Student: Which surface of the target does this binder cover? The target is a ubiquinol-cytochrome c chaperone domain-containing protein from Hyphomicrobiales, and the binder is a 69-residue minibinder.
Target sequence: MILSIFKKKPDARIVRKVYNDIVAQSRQKLFYADWGIPDSVNGRFDLISLHMCLVFRRLKSTDPEAKIFSQSLFDLFFLDMDRSLREMGAGDMVVPKRIQKMGELFYGMAESLSKALDEKDNDALQSCLVRNVYDGVQTPSLELLVQYVQVQSEFLATQEPEAIHNGLIEFKQY
Starting binder sequence: MYHILYFFFSQFSKKELKELLKENKEELKEEDSPRIRWYIKLKIKVIKQLLKENGDDDDDDDDDDFFFR

This is the structural model for those sequences.
Amino acid sequence: MILSIFKKKPDARIVRKVYNDIVAQSRQKLFYADWGIPDSVNGRFDLISLHMCLVFRRLKSTDPEAKIFSQSLFDLFFLDMDRSLREMGAGDMVVPKRIQKMGELFYGMAESLSKALDEKDNDALQSCLVRNVYDGVQTPSLELLVQYVQVQSEFLATQEPEAIHNGLIEFKQY
Amino acid sequence: MYHILYFFFSQFSKKELKELLKENKEELKEEDSPRIRWYIKLKIKVIKQLLKENGDDDDDDDDDDFFFR
């Protein structure tokens, strides 16, 4: 019946609020106007993915509520990926393959980003970001994004996972 | 998609995975959208694989073999 080991399924409105806050942060003009990230479907996906990776890393816990909330956020991210591709005119036959590829790209970024941050390996972090955000092209803005990621990772670490899965997430503003 | 879902579900204990499997099977019964059903079935596949790796094959249900055809 209802899962007895979970206190309560996440409120869909809280999950949506947190997701919307993540998306809003990823859409800051700074990234596209000043930091050289393409204001395209791929560039916007990369920035949403980057912020989702940071939030999932913060929510990583043995706490069942945090784990369930992370899964619920990813479900919403999947739905947004699907909707975005359909709105761009991708056919029903193409969307499943595109979604699978987007999931593999996200996994690759999440794995390498988390490892670089866990190991405090600045060179690995630079490599992850240039590969995943700047399409392999070294840019002067790379260092700014590296510092941004480090700052946001540290700032998220000051926030309790319980606060986040109750709808209270904050990012450092520039 | 399989690998990122494996990452998420690998964080759960065996007991938690069994509860999640039950929940996703119930959600699948109520879902009509082919793409959402595909996603739920993929979650179920990942959860079953993790349970198998933890030495629990008893919940392997043949209903999901349609993915292989």
């Amino acid at each position: 019946m209802i899962l007895s080991i979970f206190k309560k399924k996440p409120d869909a409105r809280i999950v949506r609020k947190v997701y919307n806050d993540i998306v809003a942060q990823s859409r800051q003009k700074l990234f596209y106007a000043d930091w050289g990230i393409p204001d395209s479907v791929n560039g916007r996906f990369d920035l949403i993915s980057l912020h989702m990776c940071l939030v999932f890393r913060r929510l990583k816990s043995t706490d069942p509520e945090a784990k369930i909330f992370s899964q619920s956020l990813f479900d919403l991210f999947f739905l947004d990926m699907d909707r975005s591709l359909r709105e761009m005119g991708a056919g029903d036959m193409v969307v499943p393959k595109r979604i699978q590829k987007m999931g593999e790209l996200f996994y690759g970024m999440a794995e390498s980003l988390s490892k670089a941050l866990d190991e405090k390996d600045n060179d690995a972090l630079q490599s992850c970001l240039v590969r995943n955000v700047y399409d392999g092209v070294q840019t002067p803005s790379l260092e700014l994004l590296v510092q941004y990621v480090q700052v946001q990772s540290e700032f998220l670490a000051t926030q309790e996972p319980e606060a986040i899965h109750n709808g209270l997430i904050e990012f450092k503003q520039y | 998609m399989y690998h990122i879902l494996y990452f998420f579900f690998s964080q759960f204990s065996k007991k938690e995975l069994k509860e999640l499997l039950k929940e996703n099977k119930e959600e699948l019964k109520e879902e009509d959208s082919p793409r959402i059903r595909w996603y739920i079935k993929l979650k179920i596949k990942v959860i079953k694989q993790l349970l198998k790796e933890n030495g629990d094959d008893d919940d392997d249900d043949d209903d999901d073999d349609f993915f292989f055809r």

Tutor: It covers a mostly helical face with two characters. The middle is greasy and aromatic: target Phe56, Phe74, Phe78, Phe106 and Tyr107, with Gly103 among them. Around that lie charges, with target Lys9 and Lys67 on one side and target Asp75, Asp82 and Glu104 on the other. The binder lays its first helix over the aromatic patch, and its second and third helices reach the charged parts. Keep in mind that every structure and every outcome we discuss is a model's prediction; no experiment has tested any of it.

Student: The first mutant is Ile4Val/Leu5Ile, on the binder's first helix. What do the old residues do there?

Tutor: Binder Ile4 sits against target Phe74, Phe106 and Tyr107, while binder Leu5 leans on target Phe74. The double swap is predicted to improve binding, so it becomes the working design. Val4 keeps all the old contacts and adds target Gly103, whereas Ile5 has no lasting contact with the target. Both swaps exchange one greasy side chain for another, so the contacts don't clearly explain the gain, and this mutant alone can't say which swap matters.

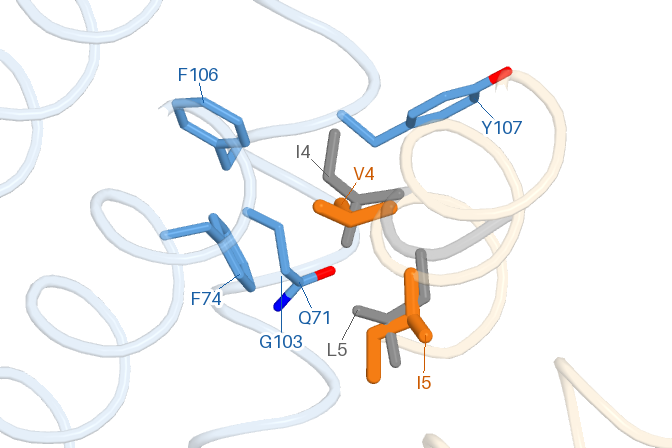
Binder swaps Ile4Val and Leu5Ile, old side chains in gray and new ones in orange, beside target residues Gln71, Phe74, Gly103, Phe106 and Tyr107 in blue. These views use one predicted model apiece and draw its polar contacts as dashes; a bond that most other predictions lack is treated as absent in the text.

Student: Next comes Lys43His, on the third helix. What is the lysine's job?

Tutor: Binder Lys43 forms a salt bridge with target Asp75. Replacing it is predicted to be very harmful, so the working design keeps its lysine. His43 only grazes target Gln71 and Asp75, though binder Ile5 now rests against target Phe74. The likely reason is charge: lysine is reliably positive, while histidine is shorter and mostly neutral near neutral pH, so it is a poor partner for an aspartate.

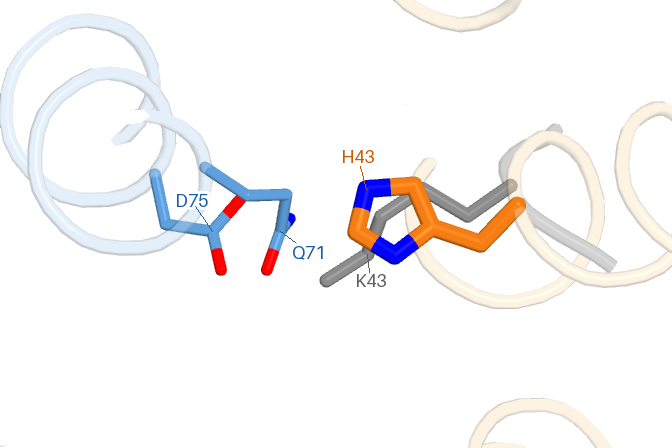
Binder swap Lys43His, shown with target residues Gln71 and Asp75.

Student: Then there is Val4Ala/Phe8His, back on the first helix. What is at stake at those two positions?

Tutor: Val4 touches target Phe74, Gly103, Phe106 and Tyr107. Binder Phe8 lies across target Phe56, Ser70, Gln71 and Phe74. Together the swaps are predicted to impair binding, and they are dropped. Ala4 holds on to Phe74 alone. His8 keeps all of the phenylalanine's neighbors, and its side chain even adds hydrogen bonds to the backbone of target Ser70 and Gln71. The small alanine may leave the aromatic patch less well covered, but since the swaps come as a pair, neither can be blamed with confidence.

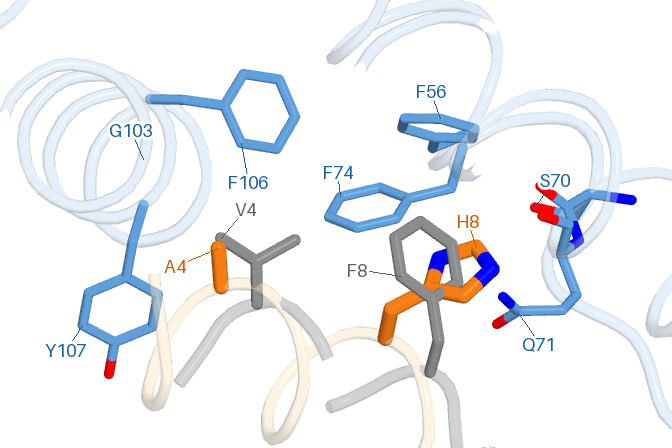
Binder swaps Val4Ala and Phe8His, near target residues Phe56, Ser70, Gln71, Phe74, Gly103, Phe106 and Tyr107.

Student: What about Glu16Met, on the second helix?

Tutor: Binder Glu16 makes a salt bridge with target Lys67 and also rests against target Phe6. The swap is predicted to impair binding severely, and Glu16 stays. The model can't place this mutant on the target with any confidence, so there are no new contacts to read. What is certain is that methionine carries no charge and can't pair with Lys67, which is probably a large part of the trouble.

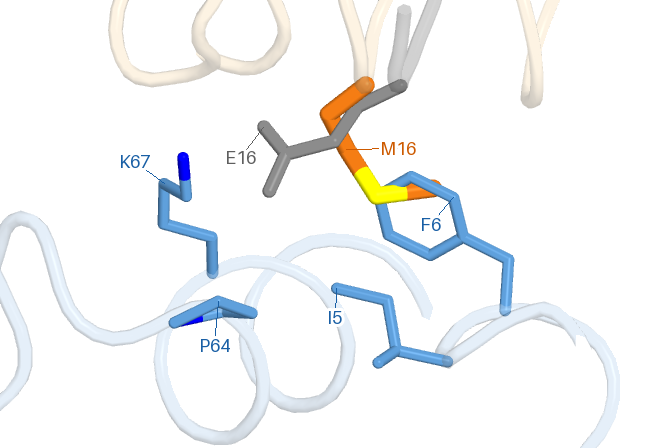
Binder swap Glu16Met, with the mutant laid onto the earlier design's pose, near target residues Ile5, Phe6, Pro64 and Lys67.

Student: Now Val4Ile. That puts the original residue back at position 4, doesn't it?

Tutor: Yes, while Ile5 stays. Val4 is the residue touching target Phe74, Gly103, Phe106 and Tyr107. The swap is predicted to be harmless, with no real change either way, so the working design keeps Val4. Ile4 meets the same four target residues. Both side chains are branched and greasy, and either seems to suit this patch. It also hints that Leu5Ile carries much of the first mutant's gain, because this mutant differs from the starting design only at position 5.

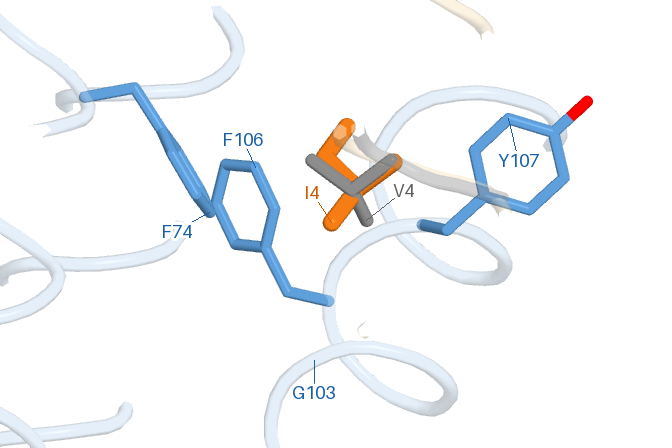
Binder swap Val4Ile, beside target residues Phe74, Gly103, Phe106 and Tyr107.

Student: Gln11Lys, near the end of the first helix, places a positive charge close to target Lys67. How does that go?

Tutor: Binder Gln11 lies alongside Lys67, and its backbone makes a hydrogen bond to that residue. Despite the added charge, the swap is predicted to leave binding about where it was, and it isn't carried forward. Lys11 keeps both the contact and the backbone hydrogen bond. That bond doesn't depend on the side chain, which may be why the swap is tolerated.

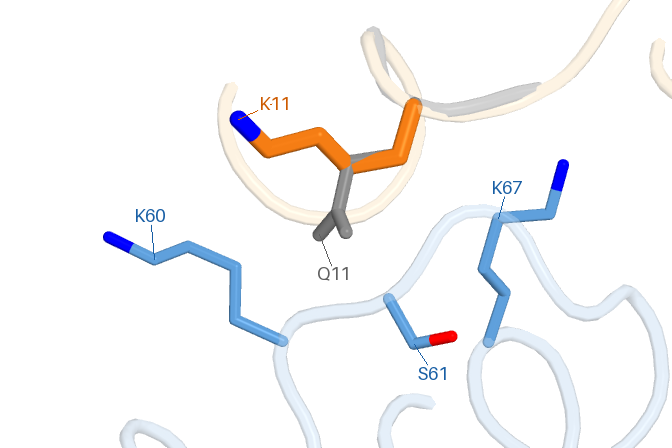
Binder swap Gln11Lys, with target residues Lys60, Ser61 and Lys67.

Student: The next mutant is Arg35Ser, at the start of the third helix. Arginine looks busy there.

Tutor: It is. Binder Arg35 forms salt bridges with target Asp82 and Asp92 and lies against target Asp82, Arg86 and Val95. It also sits close to Arg86, which has the same charge. The swap is predicted to improve binding, so Ser35 joins the working design. Serine keeps just one link, a hydrogen bond to Asp82, and binder Met1 loses its contact with target Gly103. On contacts alone this looks like a loss. One plausible reason for the gain is relief from the repulsion between the two arginines, but the contacts don't prove it.

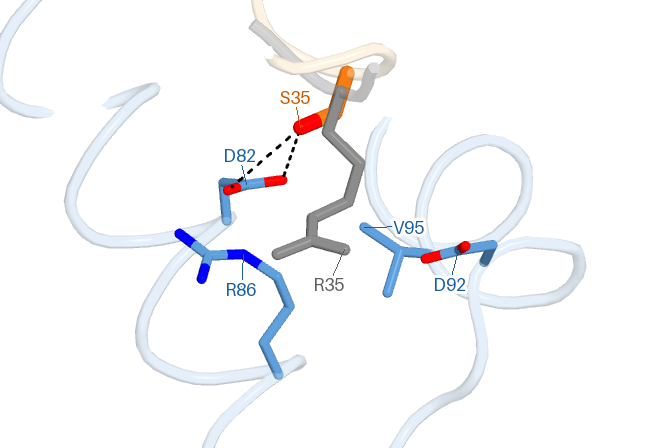
Binder swap Arg35Ser, near target residues Asp82, Arg86, Asp92 and Val95.

Student: Lys15Glu reverses a charge at the start of the second helix. Does the target notice?

Tutor: Binder Lys15 has no lasting contact with the target. Reversing its charge is predicted to be harmless, and the working design stays as it is. Glu15 finds no partner either. With nothing gripping the side chain before or after, the small effect makes sense.

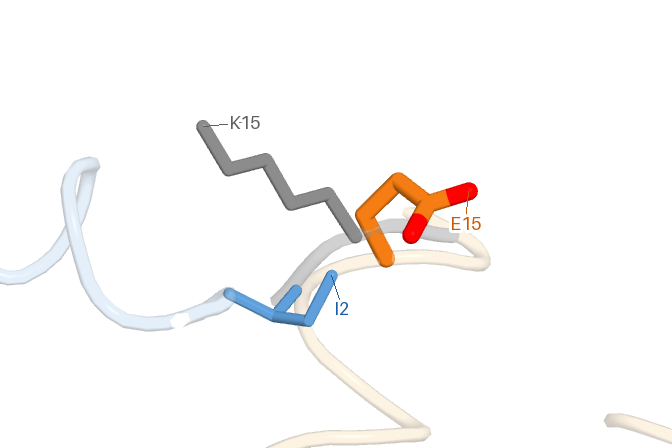
Binder swap Lys15Glu, with target residue Ile2 nearby.

Student: Then Ile5Gln/Phe8Leu. One swap brings in a polar residue and the other shrinks an aromatic one?

Tutor: Exactly. Ile5 has no settled contact, while Phe8 covers target Phe56, Ser70, Gln71 and Phe74. As a pair, the swaps are predicted to make no real difference, and neither is kept. Gln5 gains a hydrogen bond to target Gln71, but Leu8 reaches only Phe74. The new polar link may offset the lost coverage, though a paired test can't show that.

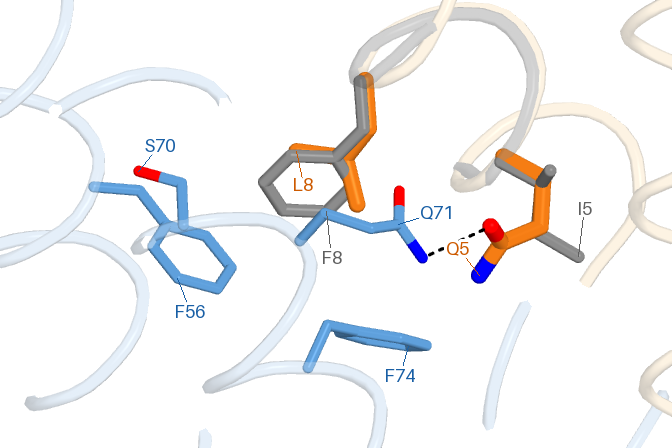
Binder swaps Ile5Gln and Phe8Leu, near target residues Phe56, Ser70, Gln71 and Phe74.

Student: Asp59Met falls in the long run of aspartates near the binder's end. Is that part of the interface?

Tutor: No, Asp59 is in a loop that doesn't touch the target. The swap is predicted to be harmless, and Asp59 remains. Met59 makes no contact either, so a greasy side chain here has nothing on the target to cover.

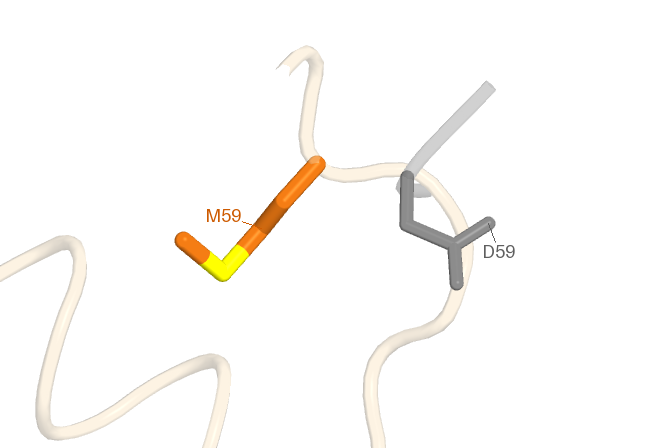
Binder swap Asp59Met, with no target residue close enough to be drawn.

Student: Tyr39Phe, on the third helix, removes a single hydroxyl group. What does that hydroxyl do?

Tutor: Binder Tyr39 makes a hydrogen bond to target Asp75, and its side chain also rests against target Phe74, Asp75 and Phe78. The swap is predicted to impair binding, so the tyrosine stays. Phe39 keeps all three neighbors but loses the hydrogen bond, and regained contact between Met1 and target Gly103 doesn't make up for it. This is a clean comparison: the ring remains and the polar group goes. The lost bond to Asp75 is the likely cause.

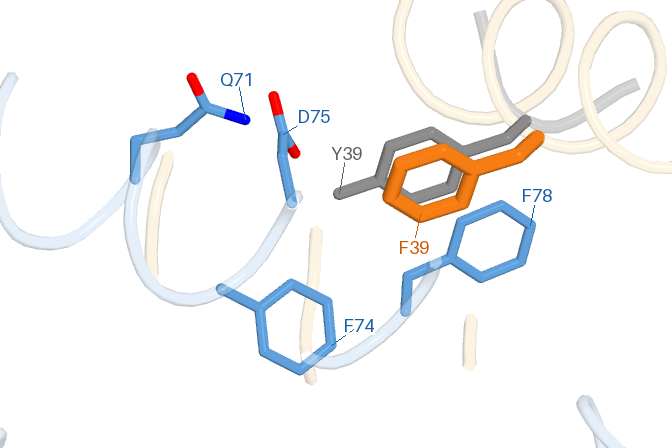
Binder swap Tyr39Phe, beside target residues Gln71, Phe74, Asp75 and Phe78.

Student: Next is Phe8Ser/Glu23Leu, on the first and second helices. What do those residues touch now?

Tutor: Phe8 still covers target Phe56, Ser70, Gln71 and Phe74, while binder Glu23 has no dependable partner in the working design. The pair is predicted to be harmful and is set aside. Ser8 trades the aromatic coverage for a hydrogen bond to Gln71, and Leu23 only brushes target Ile2 and Phe6. Elsewhere, binder Glu27 loses its salt bridge with target Lys9, even as Met1 and His3 gain hydrogen bonds to target Glu104 and Glu16 touches target Ile5. Losing a large greasy ring over an aromatic patch is a reasonable suspect, but Glu23Leu may contribute too.

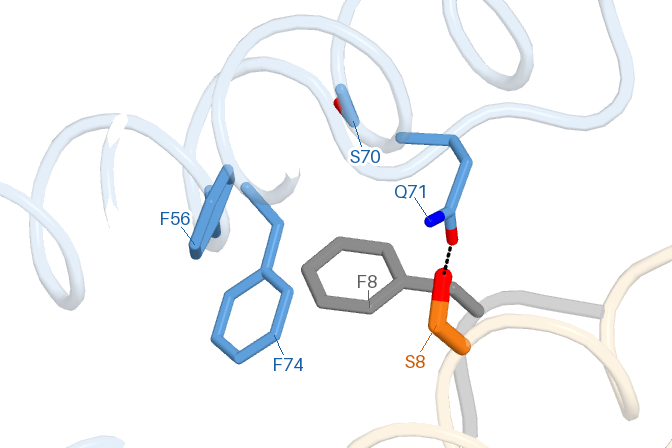
Binder swap Phe8Ser, near target residues Phe56, Ser70, Gln71 and Phe74.

Student: Ser10Ala, on the first helix, is a small change. Does the serine have a partner?

Tutor: Not on the target. The swap is predicted to be harmless, and Ser10 stays in place. Ala10 makes no contact either, so losing the hydroxyl costs the interface nothing visible.

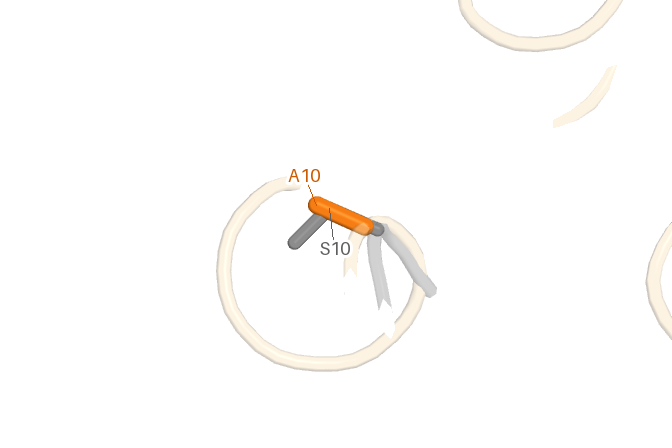
Binder swap Ser10Ala, with no target residue close enough to be drawn.

Student: Glu27Asp, on the second helix, keeps the charge but shortens the side chain. Is that enough for target Lys9?

Tutor: Glu27 forms a salt bridge with Lys9. The swap is predicted to change little, and the working design retains Glu27. Asp27 doesn't hold on to Lys9, probably because it is shorter. Binder Trp38 gains contact with target Ile99, which may compensate. Either way, this salt bridge seems less critical than those at positions 16 and 43.

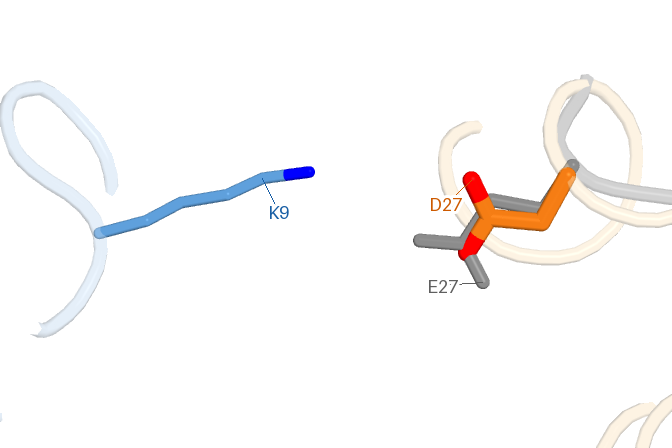
Binder swap Glu27Asp, with target residue Lys9.

Student: Glu19Gly puts a glycine in the middle of the second helix. What does Glu19 do?

Tutor: It only skims target Ser4, Ile5 and Lys8. Glycine often loosens helices, yet here the swap is predicted to be harmless, and it isn't adopted. Gly19 lightly touches target Phe6, and Met1 again reaches Gly103. The original side chain had little hold on the target, so little is lost.

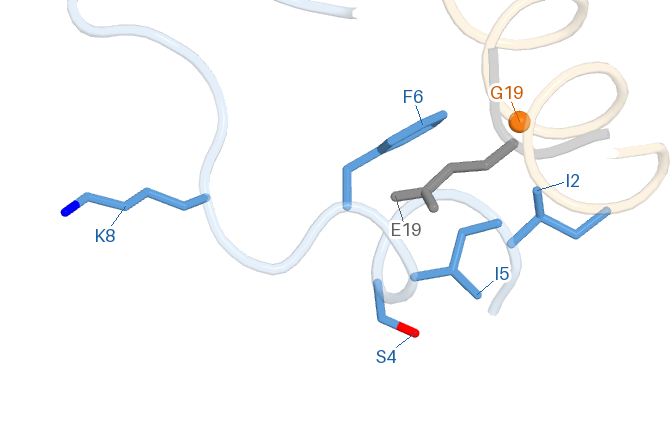
Binder swap Glu19Gly, near target residues Ile2, Ser4, Ile5, Phe6 and Lys8.

Student: And Glu19Ile, at the same position but with a greasy side chain?

Tutor: The starting point is the same, a glutamate grazing target Ser4, Ile5 and Lys8. This swap, too, is predicted to leave binding essentially unchanged, so Glu19 stays. Ile19 does settle against Ile5, and Glu16 also touches that residue, but the extra greasy contact brings no predicted benefit.

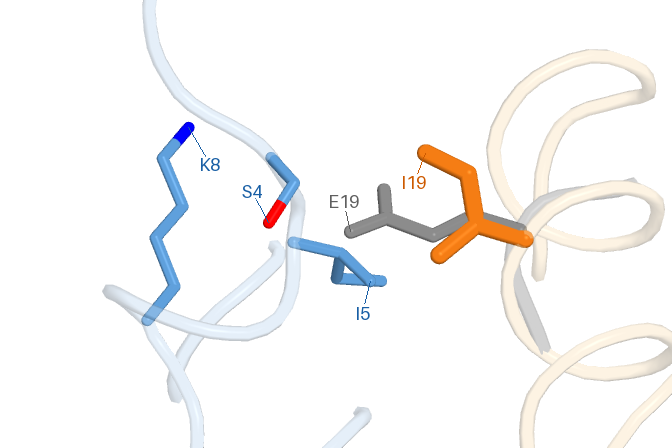
Binder swap Glu19Ile, with target residues Ser4, Ile5 and Lys8.

Student: So which design is the overall best?

Tutor: The one carrying Ile4Val, Leu5Ile and Arg35Ser. It is predicted to bind better than the starting design, and the model is confident about its interface.
Final binder sequence: MYHVIYFFFSQFSKKELKELLKENKEELKEEDSPSIRWYIKLKIKVIKQLLKENGDDDDDDDDDDFFFR

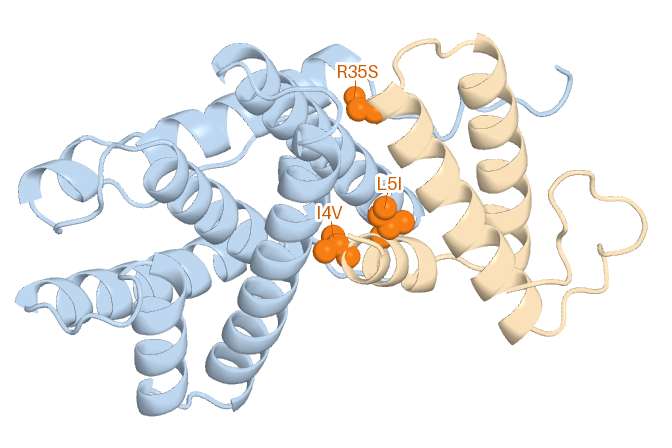
The whole final complex, with the target in pale blue, the binder in pale orange, and the side chains that differ from the start as orange spheres.

Student: What does this target want from a binder, then?

Tutor: The predictions favor matching its two characters. At the charged edges, position 43 needs a lysine for target Asp75, and position 16 needs a glutamate for target Lys67; losing either charge is predicted to cost the most. Position 39 calls for a tyrosine, whose ring meets target Phe74 and Phe78 while its hydroxyl group serves Asp75.

Over the aromatic patch, position 4 accepts valine or isoleucine, while alanine is doubtful, having been tried only alongside Phe8His. Position 8 seems to prefer a greasy side chain: phenylalanine is the safe choice, leucine passes when paired with Ile5Gln, and the histidine and serine mutants do worse, each with a second swap that clouds the verdict. At position 5, isoleucine looks better than leucine, though the contacts don't say why.

At position 35, a small polar serine is favored over an arginine crowding target Arg86, so more contacts don't always mean a better prediction. Positions 10, 15, 19 and 59 have little or no hold on the target, and the swaps tried there make no real difference. What to avoid, above all, is stripping the charge from positions 16 and 43 or the hydroxyl from Tyr39.